A phenylalanine in a loop of HspQ, a heat shock protein from an Oceanospirillaceae bacterium, sat at the centre of this site, with the second and third helices of a 63-residue minibinder gathered around its ring.

Target sequence: MQIPQAKFNIGQVVRHKHFGFRGVIFEVDFEYALDEAWYQEACKALHNIGQPSIEKQQPFYHILTDGSEHESYVSEQNLEYANTDQPVQHKGIDRWFSVDYSGEYKPRFSIN

Starting binder: SRRRVFREVIEELTPDEREMFRRAVADEGISEEDQHDFLIWFLFQMSVNRPDLKALLERLLAQ

Here is the predicted structure of the unmutated complex.
Amino acid sequence: MQIPQAKFNIGQVVRHKHFGFRGVIFEVDFEYALDEAWYQEACKALHNIGQPSIEKQQPFYHILTDGSEHESYVSEQNLEYANTDQPVQHKGIDRWFSVDYSGEYKPRFSIN
Amino acid sequence: SRRRVFREVIEELTPDEREMFRRAVADEGISEEDQHDFLIWFLFQMSVNRPDLKALLERLLAQ
């Protein structure tokens, strides 16, 4: 069995290819891990507008969404690297990361 | 109707969310008839841990 490879890492700043929002990755699922019914409805909506289904067998990322109080859940195929000229603004940043002067988001270690 | 529910959901988004959606519609060339399903996809990705957005998504799905 081949171990899945993730293109993006925890702490990286990414952008949604279609909706344009940026965020910082704080958790990675190596395949779709949420509700099956939501997955099927999302794929149905995509099919209805003539776009390809989202494959479950790819990384899905939990993202602290810039300028928002919420998190996003986005497949690898819908993400790209984003510029870091502006800091990501999210209340959860300080919980998950320390931010150095270069603007890098360094994960805080948790033993438990 | 689908059109009425679509308009109601759009009005319940924040101004930033509305702008994100409208910009994406323009950039992707989404037709008026496809915007209902495009909005479903938009909300799907942002509704994790957001009961208010999940409720809006469920209203759209009921159409």

That ring was the target's Phe19. The binder also reached a helical stretch of the target, from Trp38 to Ile49, and a strand carrying His70 to Tyr73. All structures and binding effects here were computed, not measured, and may be mistaken. Each variant was made by editing the incumbent, the best binder up to that point.

## Variant 1: position 24

The edit p.Ala24Leu enlarged a second-helix alanine that rested on target Phe19. The predicted loss was large. No reliable binding pose emerged, so the contacts could not be read, but leucine probably needed more room than the loop allowed.

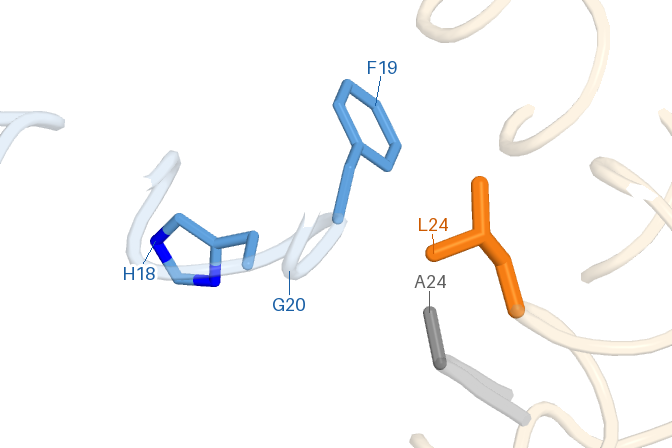
The edit p.Ala24Leu beside target His18, Phe19 and Gly20, with the old side chain gray, the new one orange and target residues blue. Only one of the repeated predictions is pictured each time, with dashes for its possible hydrogen bonds; the discussion ignores those that don't recur across predictions.

## Variant 2: position 34

In the third helix, p.Asp34Phe replaced an aspartate lying against target Ile49. This brought a predicted loss. The ring only grazed target Asn48 and Ile49, apparently adding hydrophobic surface without burying it.

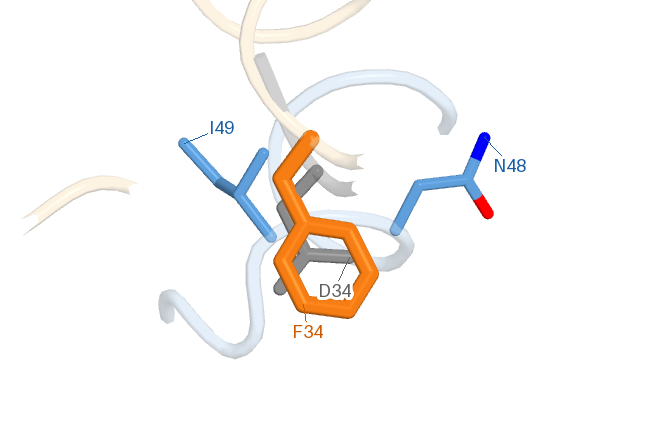
The edit p.Asp34Phe near target Asn48 and Ile49.

## Variant 3: position 37

Binder Asp37, also in the third helix, touched target Ala45 and hydrogen-bonded to Asn48. Trimming it with p.Asp37Ala gave a predicted loss. Alanine kept only the Ala45 contact, suggesting that reaching Asn48 mattered.

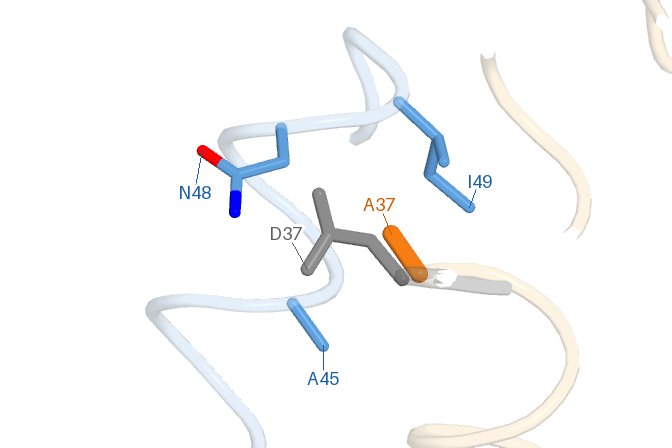
The edit p.Asp37Ala facing target Ala45, Asn48 and Ile49.

## Variant 4: position 50

The edit p.Arg50Ser shortened a loop arginine that leaned on target His70 and hydrogen-bonded to it. A predicted gain made this the incumbent. Serine kept both interactions, and binder Leu53 now met His70 too, perhaps because the smaller residue let the fourth helix approach.

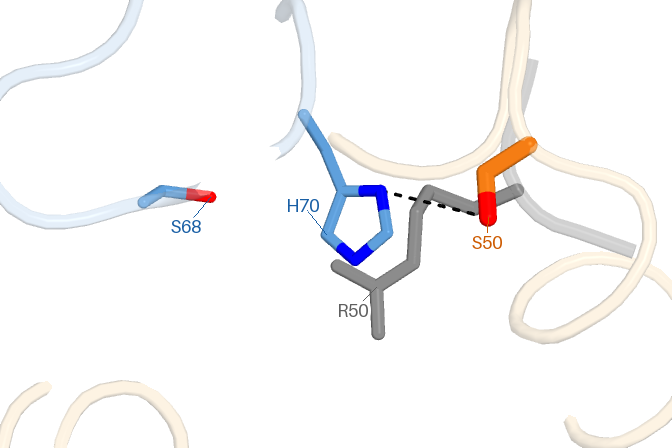
The edit p.Arg50Ser with target Ser68 and His70.

## Variant 5: position 48

In the same loop, p.Val48Ile extended a valine nestled among target Leu34, Glu71 and Tyr73. Predicted binding hardly moved, and valine stayed. Isoleucine met the same partners, so its extra carbon seemed to add little.

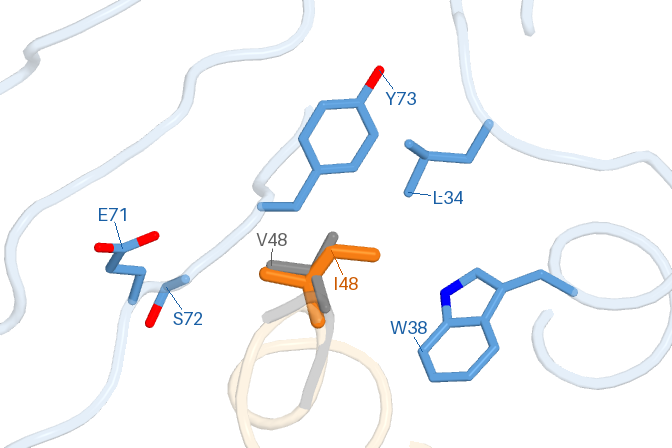
The edit p.Val48Ile among target Leu34, Glu71 and Tyr73.

## Variant 6: position 38

The edit p.Phe38Gln removed a third-helix ring bridging target Phe19 and Ile49. The result was a predicted loss. Glutamine kept Ile49 and hydrogen-bonded to target His18, but it left Phe19, and binder Glu28 lost its own bond to His18. Trading hydrogen bonds probably could not repay the missing aromatic packing.

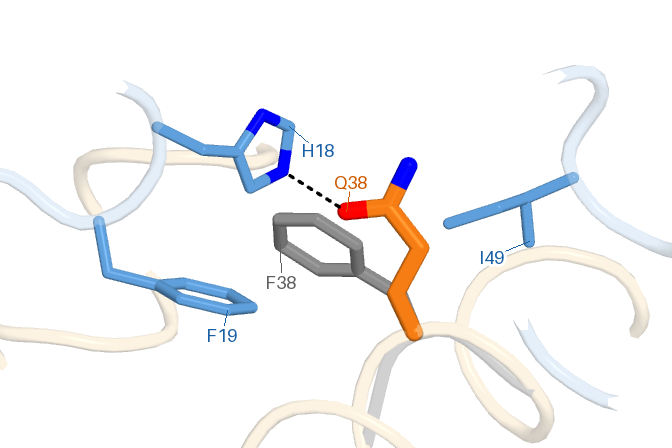
The edit p.Phe38Gln beside target His18, Phe19 and Ile49.

## Variant 7: position 37

With p.Asp37Asn, the aspartate against target Ala45 and Asn48 became an amide. The prediction was essentially unchanged, and the incumbent stood. Unlike alanine, asparagine still reached Asn48, which suggested that the charge was dispensable.

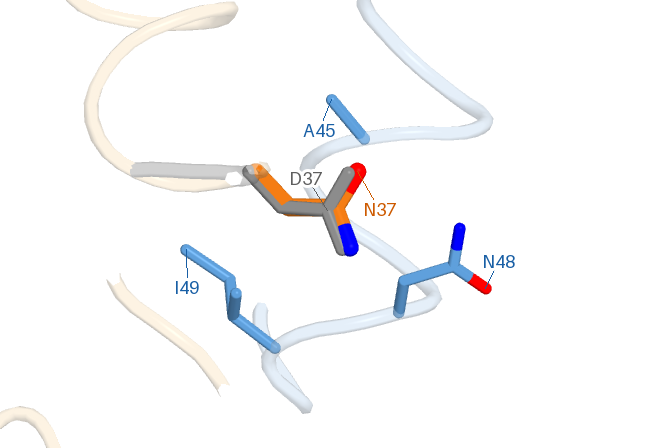
The edit p.Asp37Asn facing target Ala45, Asn48 and Ile49.

## Variant 8: position 45

Binder Gln45, in the third helix, hydrogen-bonded to target His16 and made a backbone-to-backbone bond with target Tyr73. The edit p.Gln45Tyr produced a large predicted loss. Tyrosine kept the backbone bond, touched target His16, Phe19 and Val74, and bonded to Asn78. Those contacts did not explain the loss, though the rigid ring may have crowded the site.

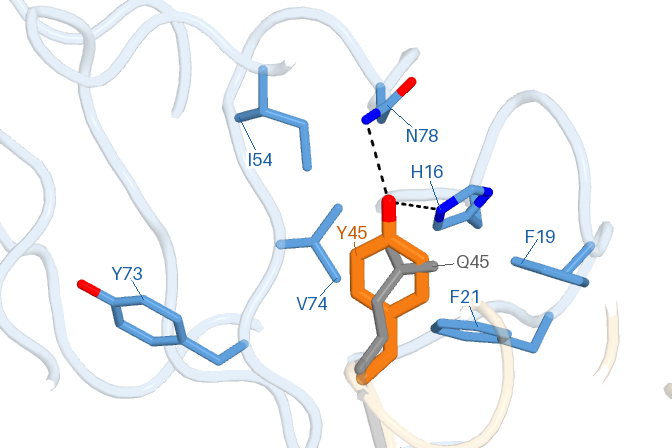
The edit p.Gln45Tyr among target His16, Phe19, Tyr73, Val74 and Asn78.

## Variant 9: positions 24 and 34

The pair p.Ala24Tyr/p.Asp34Trp changed residues touching target Phe19 and Ile49, respectively. Together they caused a large predicted loss. Tyrosine met target His18 and Phe19 and tryptophan lay on Ile49, but binder Glu28 came off His18 and binder Phe38 off Phe19. Bulk at 24 was a plausible cause, given the leucine result, but neither edit was isolated.

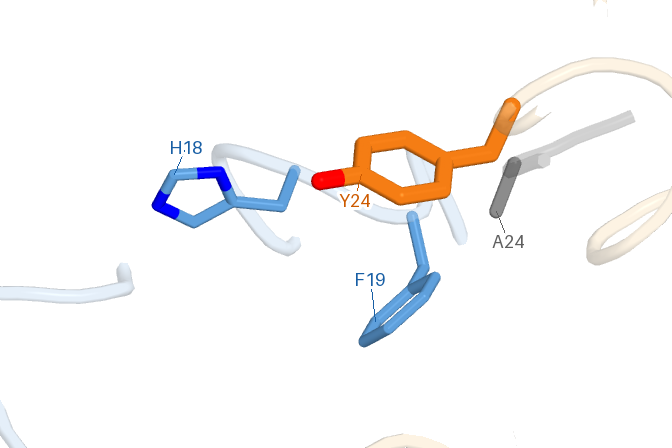
The edit p.Ala24Tyr against target His18 and Phe19.

## Variant 10: position 45

The edit p.Gln45Thr shortened the glutamine bonded to target His16 and Tyr73. It yielded a predicted gain and was carried forward. Threonine gave up His16, kept the backbone bond and touched target Phe21. A compact side chain seemed to suit these aromatic surroundings better than a long amide.

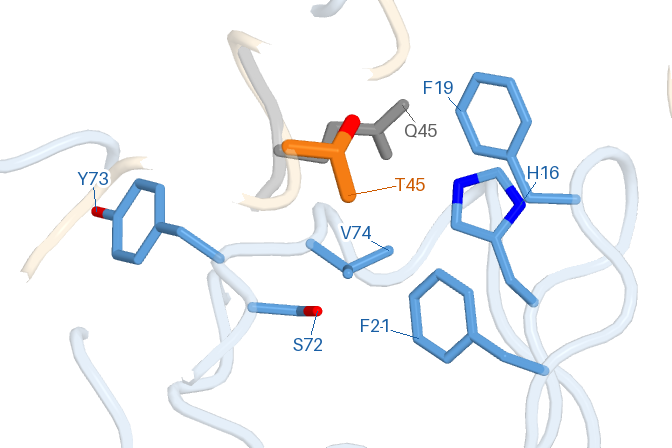
The edit p.Gln45Thr among target His16, Phe19, Phe21 and Tyr73.

## Variant 11: position 46

Next door, p.Met46His replaced a methionine lying across target Phe21 and Thr65. Neither gain nor loss was predicted, so methionine remained. Histidine held Phe21 and exchanged Thr65 for a hydrogen bond to target Ser72, apparently an even trade.

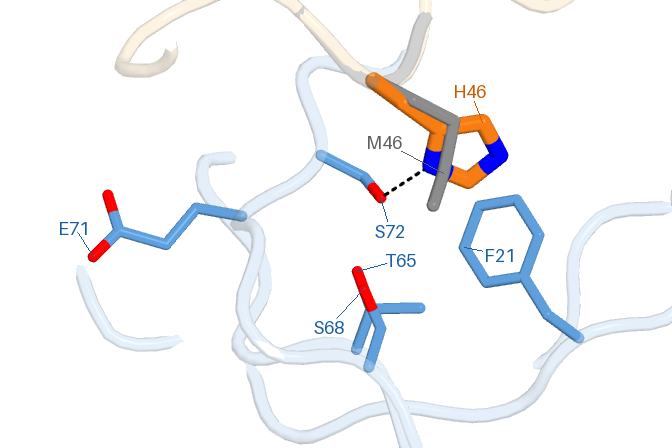
The edit p.Met46His near target Phe21, Thr65 and Ser72.

## Variant 12: positions 16 and 17

In the second helix, p.Asp16Ala/p.Glu17Leu removed an aspartate that brushed target Gly67 and a glutamate hydrogen-bonded to target Ser68 and His70. The variant became the incumbent on a predicted gain. Alanine still only skimmed Gly67, while leucine settled on His70 and binder Ser50 ceased packing there. Hydrophobic cover for the histidine, or less negative charge near an acidic stretch of the target, may have helped; neither edit could be credited alone.

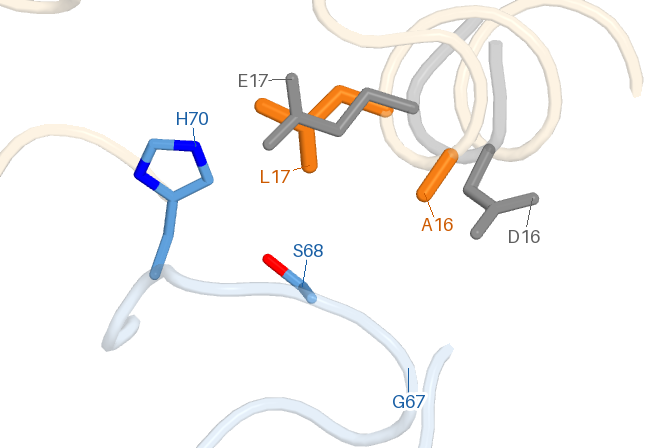
The edits p.Asp16Ala/p.Glu17Leu beside target Gly67, Ser68 and His70.

## Variant 13: position 53

The edit p.Leu53Glu put a charge where the fourth helix touched target His70. Predicted binding held level, and leucine was retained. Glutamate kept the contact and added a hydrogen bond to His70, whose benefit may have been offset by the cost of shedding water.

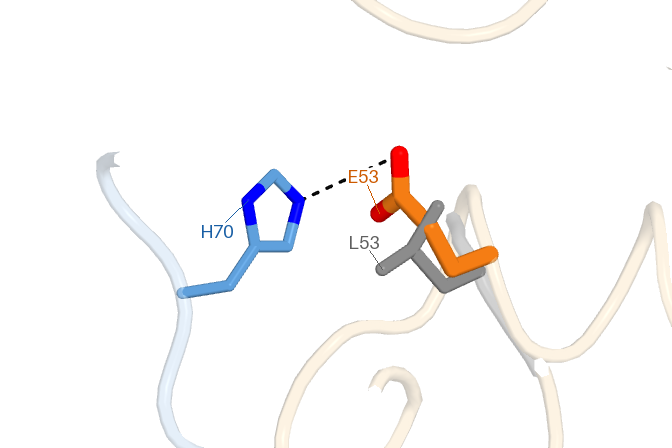
The edit p.Leu53Glu against target His70.

## Variant 14: position 44

Binder Phe44, on the third helix, lay among target Tyr32, Trp38 and Ala42. The edit p.Phe44Ile made little predicted difference and was not kept. Isoleucine left both aromatics and touched target Glu41 and Ala42, while binder Leu61 replaced binder Lys54 on Trp38. This repacking possibly compensated.

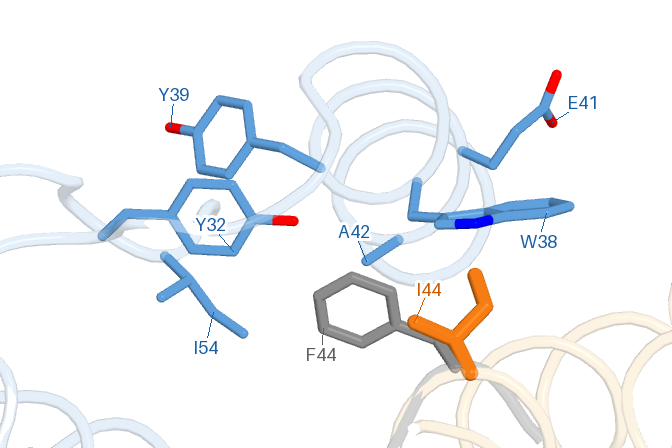
The edit p.Phe44Ile among target Tyr32, Trp38, Glu41 and Ala42.

## Variant 15: position 37

The edit p.Asp37Asn recurred in the newer incumbent, whose aspartate touched target Ala45 and hydrogen-bonded to Asn48. Again the prediction was level, and aspartate stayed. Asparagine touched both without the hydrogen bond, implying that contact mattered more than the bond.

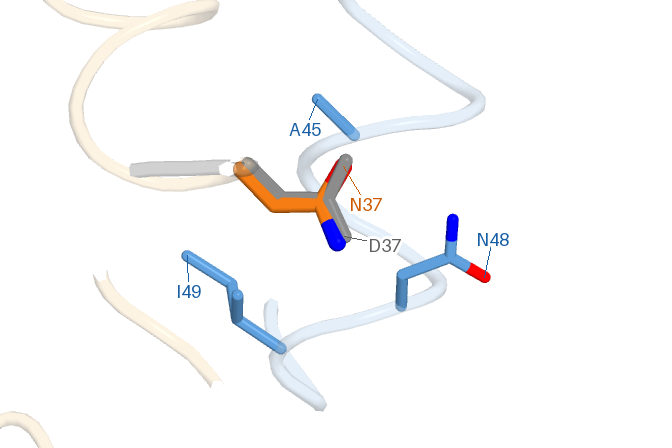
The edit p.Asp37Asn beside target Ala45, Asn48 and Ile49.

## Variant 16: position 45

The edit p.Thr45Leu enlarged a threonine that by now touched target Phe19 and Phe21. With no appreciable predicted change, threonine remained. Leucine preserved those contacts and the backbone bond to target Tyr73 and added His16, while binder Met20 lost target Phe21. The site apparently accommodated a moderate aliphatic group, though not tyrosine.

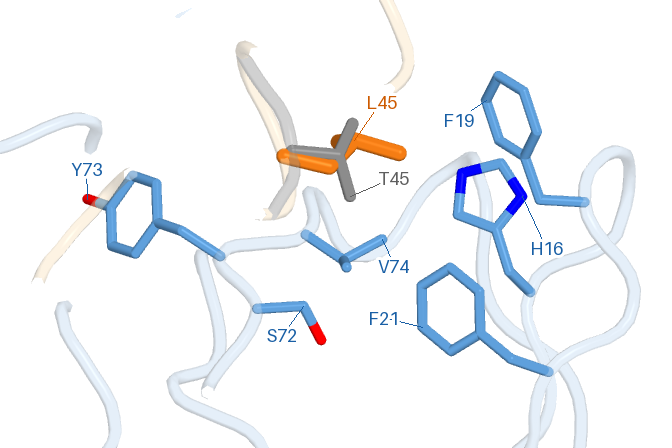
The edit p.Thr45Leu among target His16, Phe19, Phe21 and Tyr73.

## Variant 17: position 49

In the binder's loop, p.Asn49Asp replaced an asparagine hydrogen-bonded to target Glu71. It tied with the incumbent in predicted binding and was set aside. Aspartate touched target His70 and bonded to the Glu71 backbone, but repulsion between the neighbouring carboxylates may have cancelled any benefit.

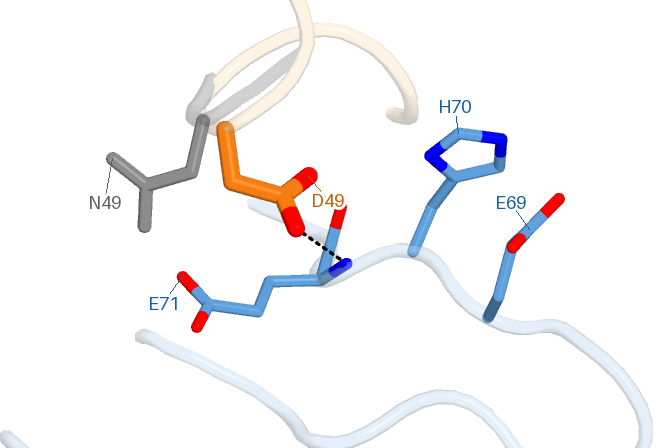
The edit p.Asn49Asp near target Glu69, His70 and Glu71.

## Variant 18: positions 34 and 49

The pair p.Asp34Met/p.Asn49Tyr altered the aspartate on target Ile49 and the asparagine bonded to target Glu71. The predicted effect was neutral, leaving the incumbent in place. Methionine kept Ile49; tyrosine spanned target Phe26, His62 and Glu71 and hydrogen-bonded to His62, while binder Val48 lost Glu71. The wider footprint did not explain the tie, and opposing effects of the edits could not be excluded.

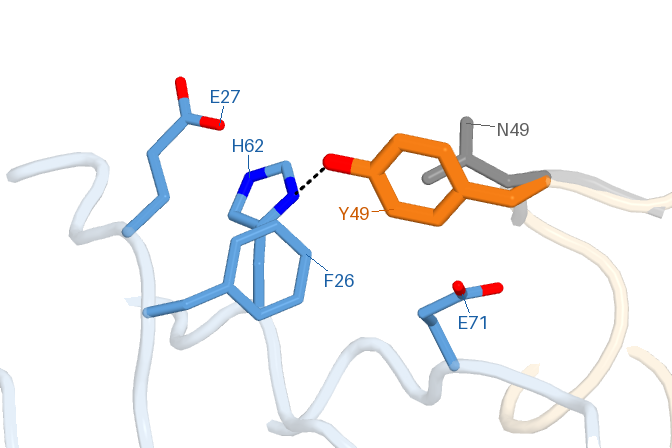
The edit p.Asn49Tyr among target Phe26, His62 and Glu71.

## The best design and what the target favored

Variant 12 ranked best overall, carrying p.Asp16Ala/p.Glu17Leu/p.Gln45Thr/p.Arg50Ser for a large predicted gain over the start.

Final binder: SRRRVFREVIEELTPALREMFRRAVADEGISEEDQHDFLIWFLFTMSVNSPDLKALLERLLAQ

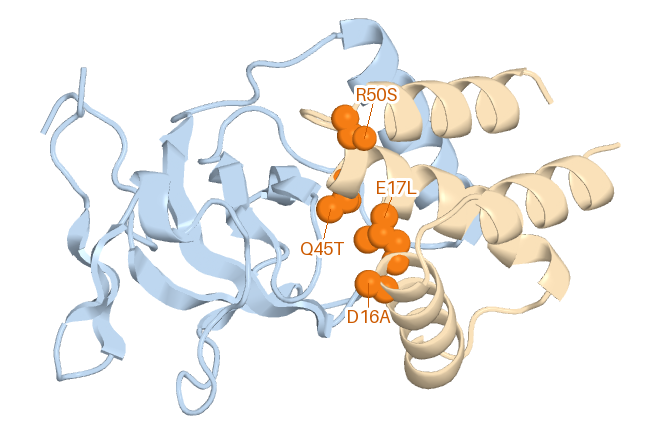
The final complex, with the target pale blue, the binder pale orange and side chains differing from the start as orange spheres.

The predictions favored close hydrophobic packing around target Phe19 and Phe21: a tiny alanine at binder position 24, phenylalanine at 38, and threonine or leucine at 45, where the backbone bonded to target Tyr73. Binder Met20, Trp41 and Phe42 completed this patch, and Glu28 bonded to target His18, though none of these was edited.

Near target His70, they favored serine over arginine at binder position 50, and alanine with leucine over the acids at 16 and 17. Facing target Asn48, either aspartate or asparagine served at binder position 37. Binder positions 44, 46, 48, 49 and 53 tolerated the alternatives tried.

The changes to avoid in the binder, by these predictions, were bulk at 24, tyrosine at 45, an aromatic ring at 34, alanine at 37 and glutamine at 38. An added hydrogen bond was no assurance of a predicted gain; fitting the available space appeared to matter more.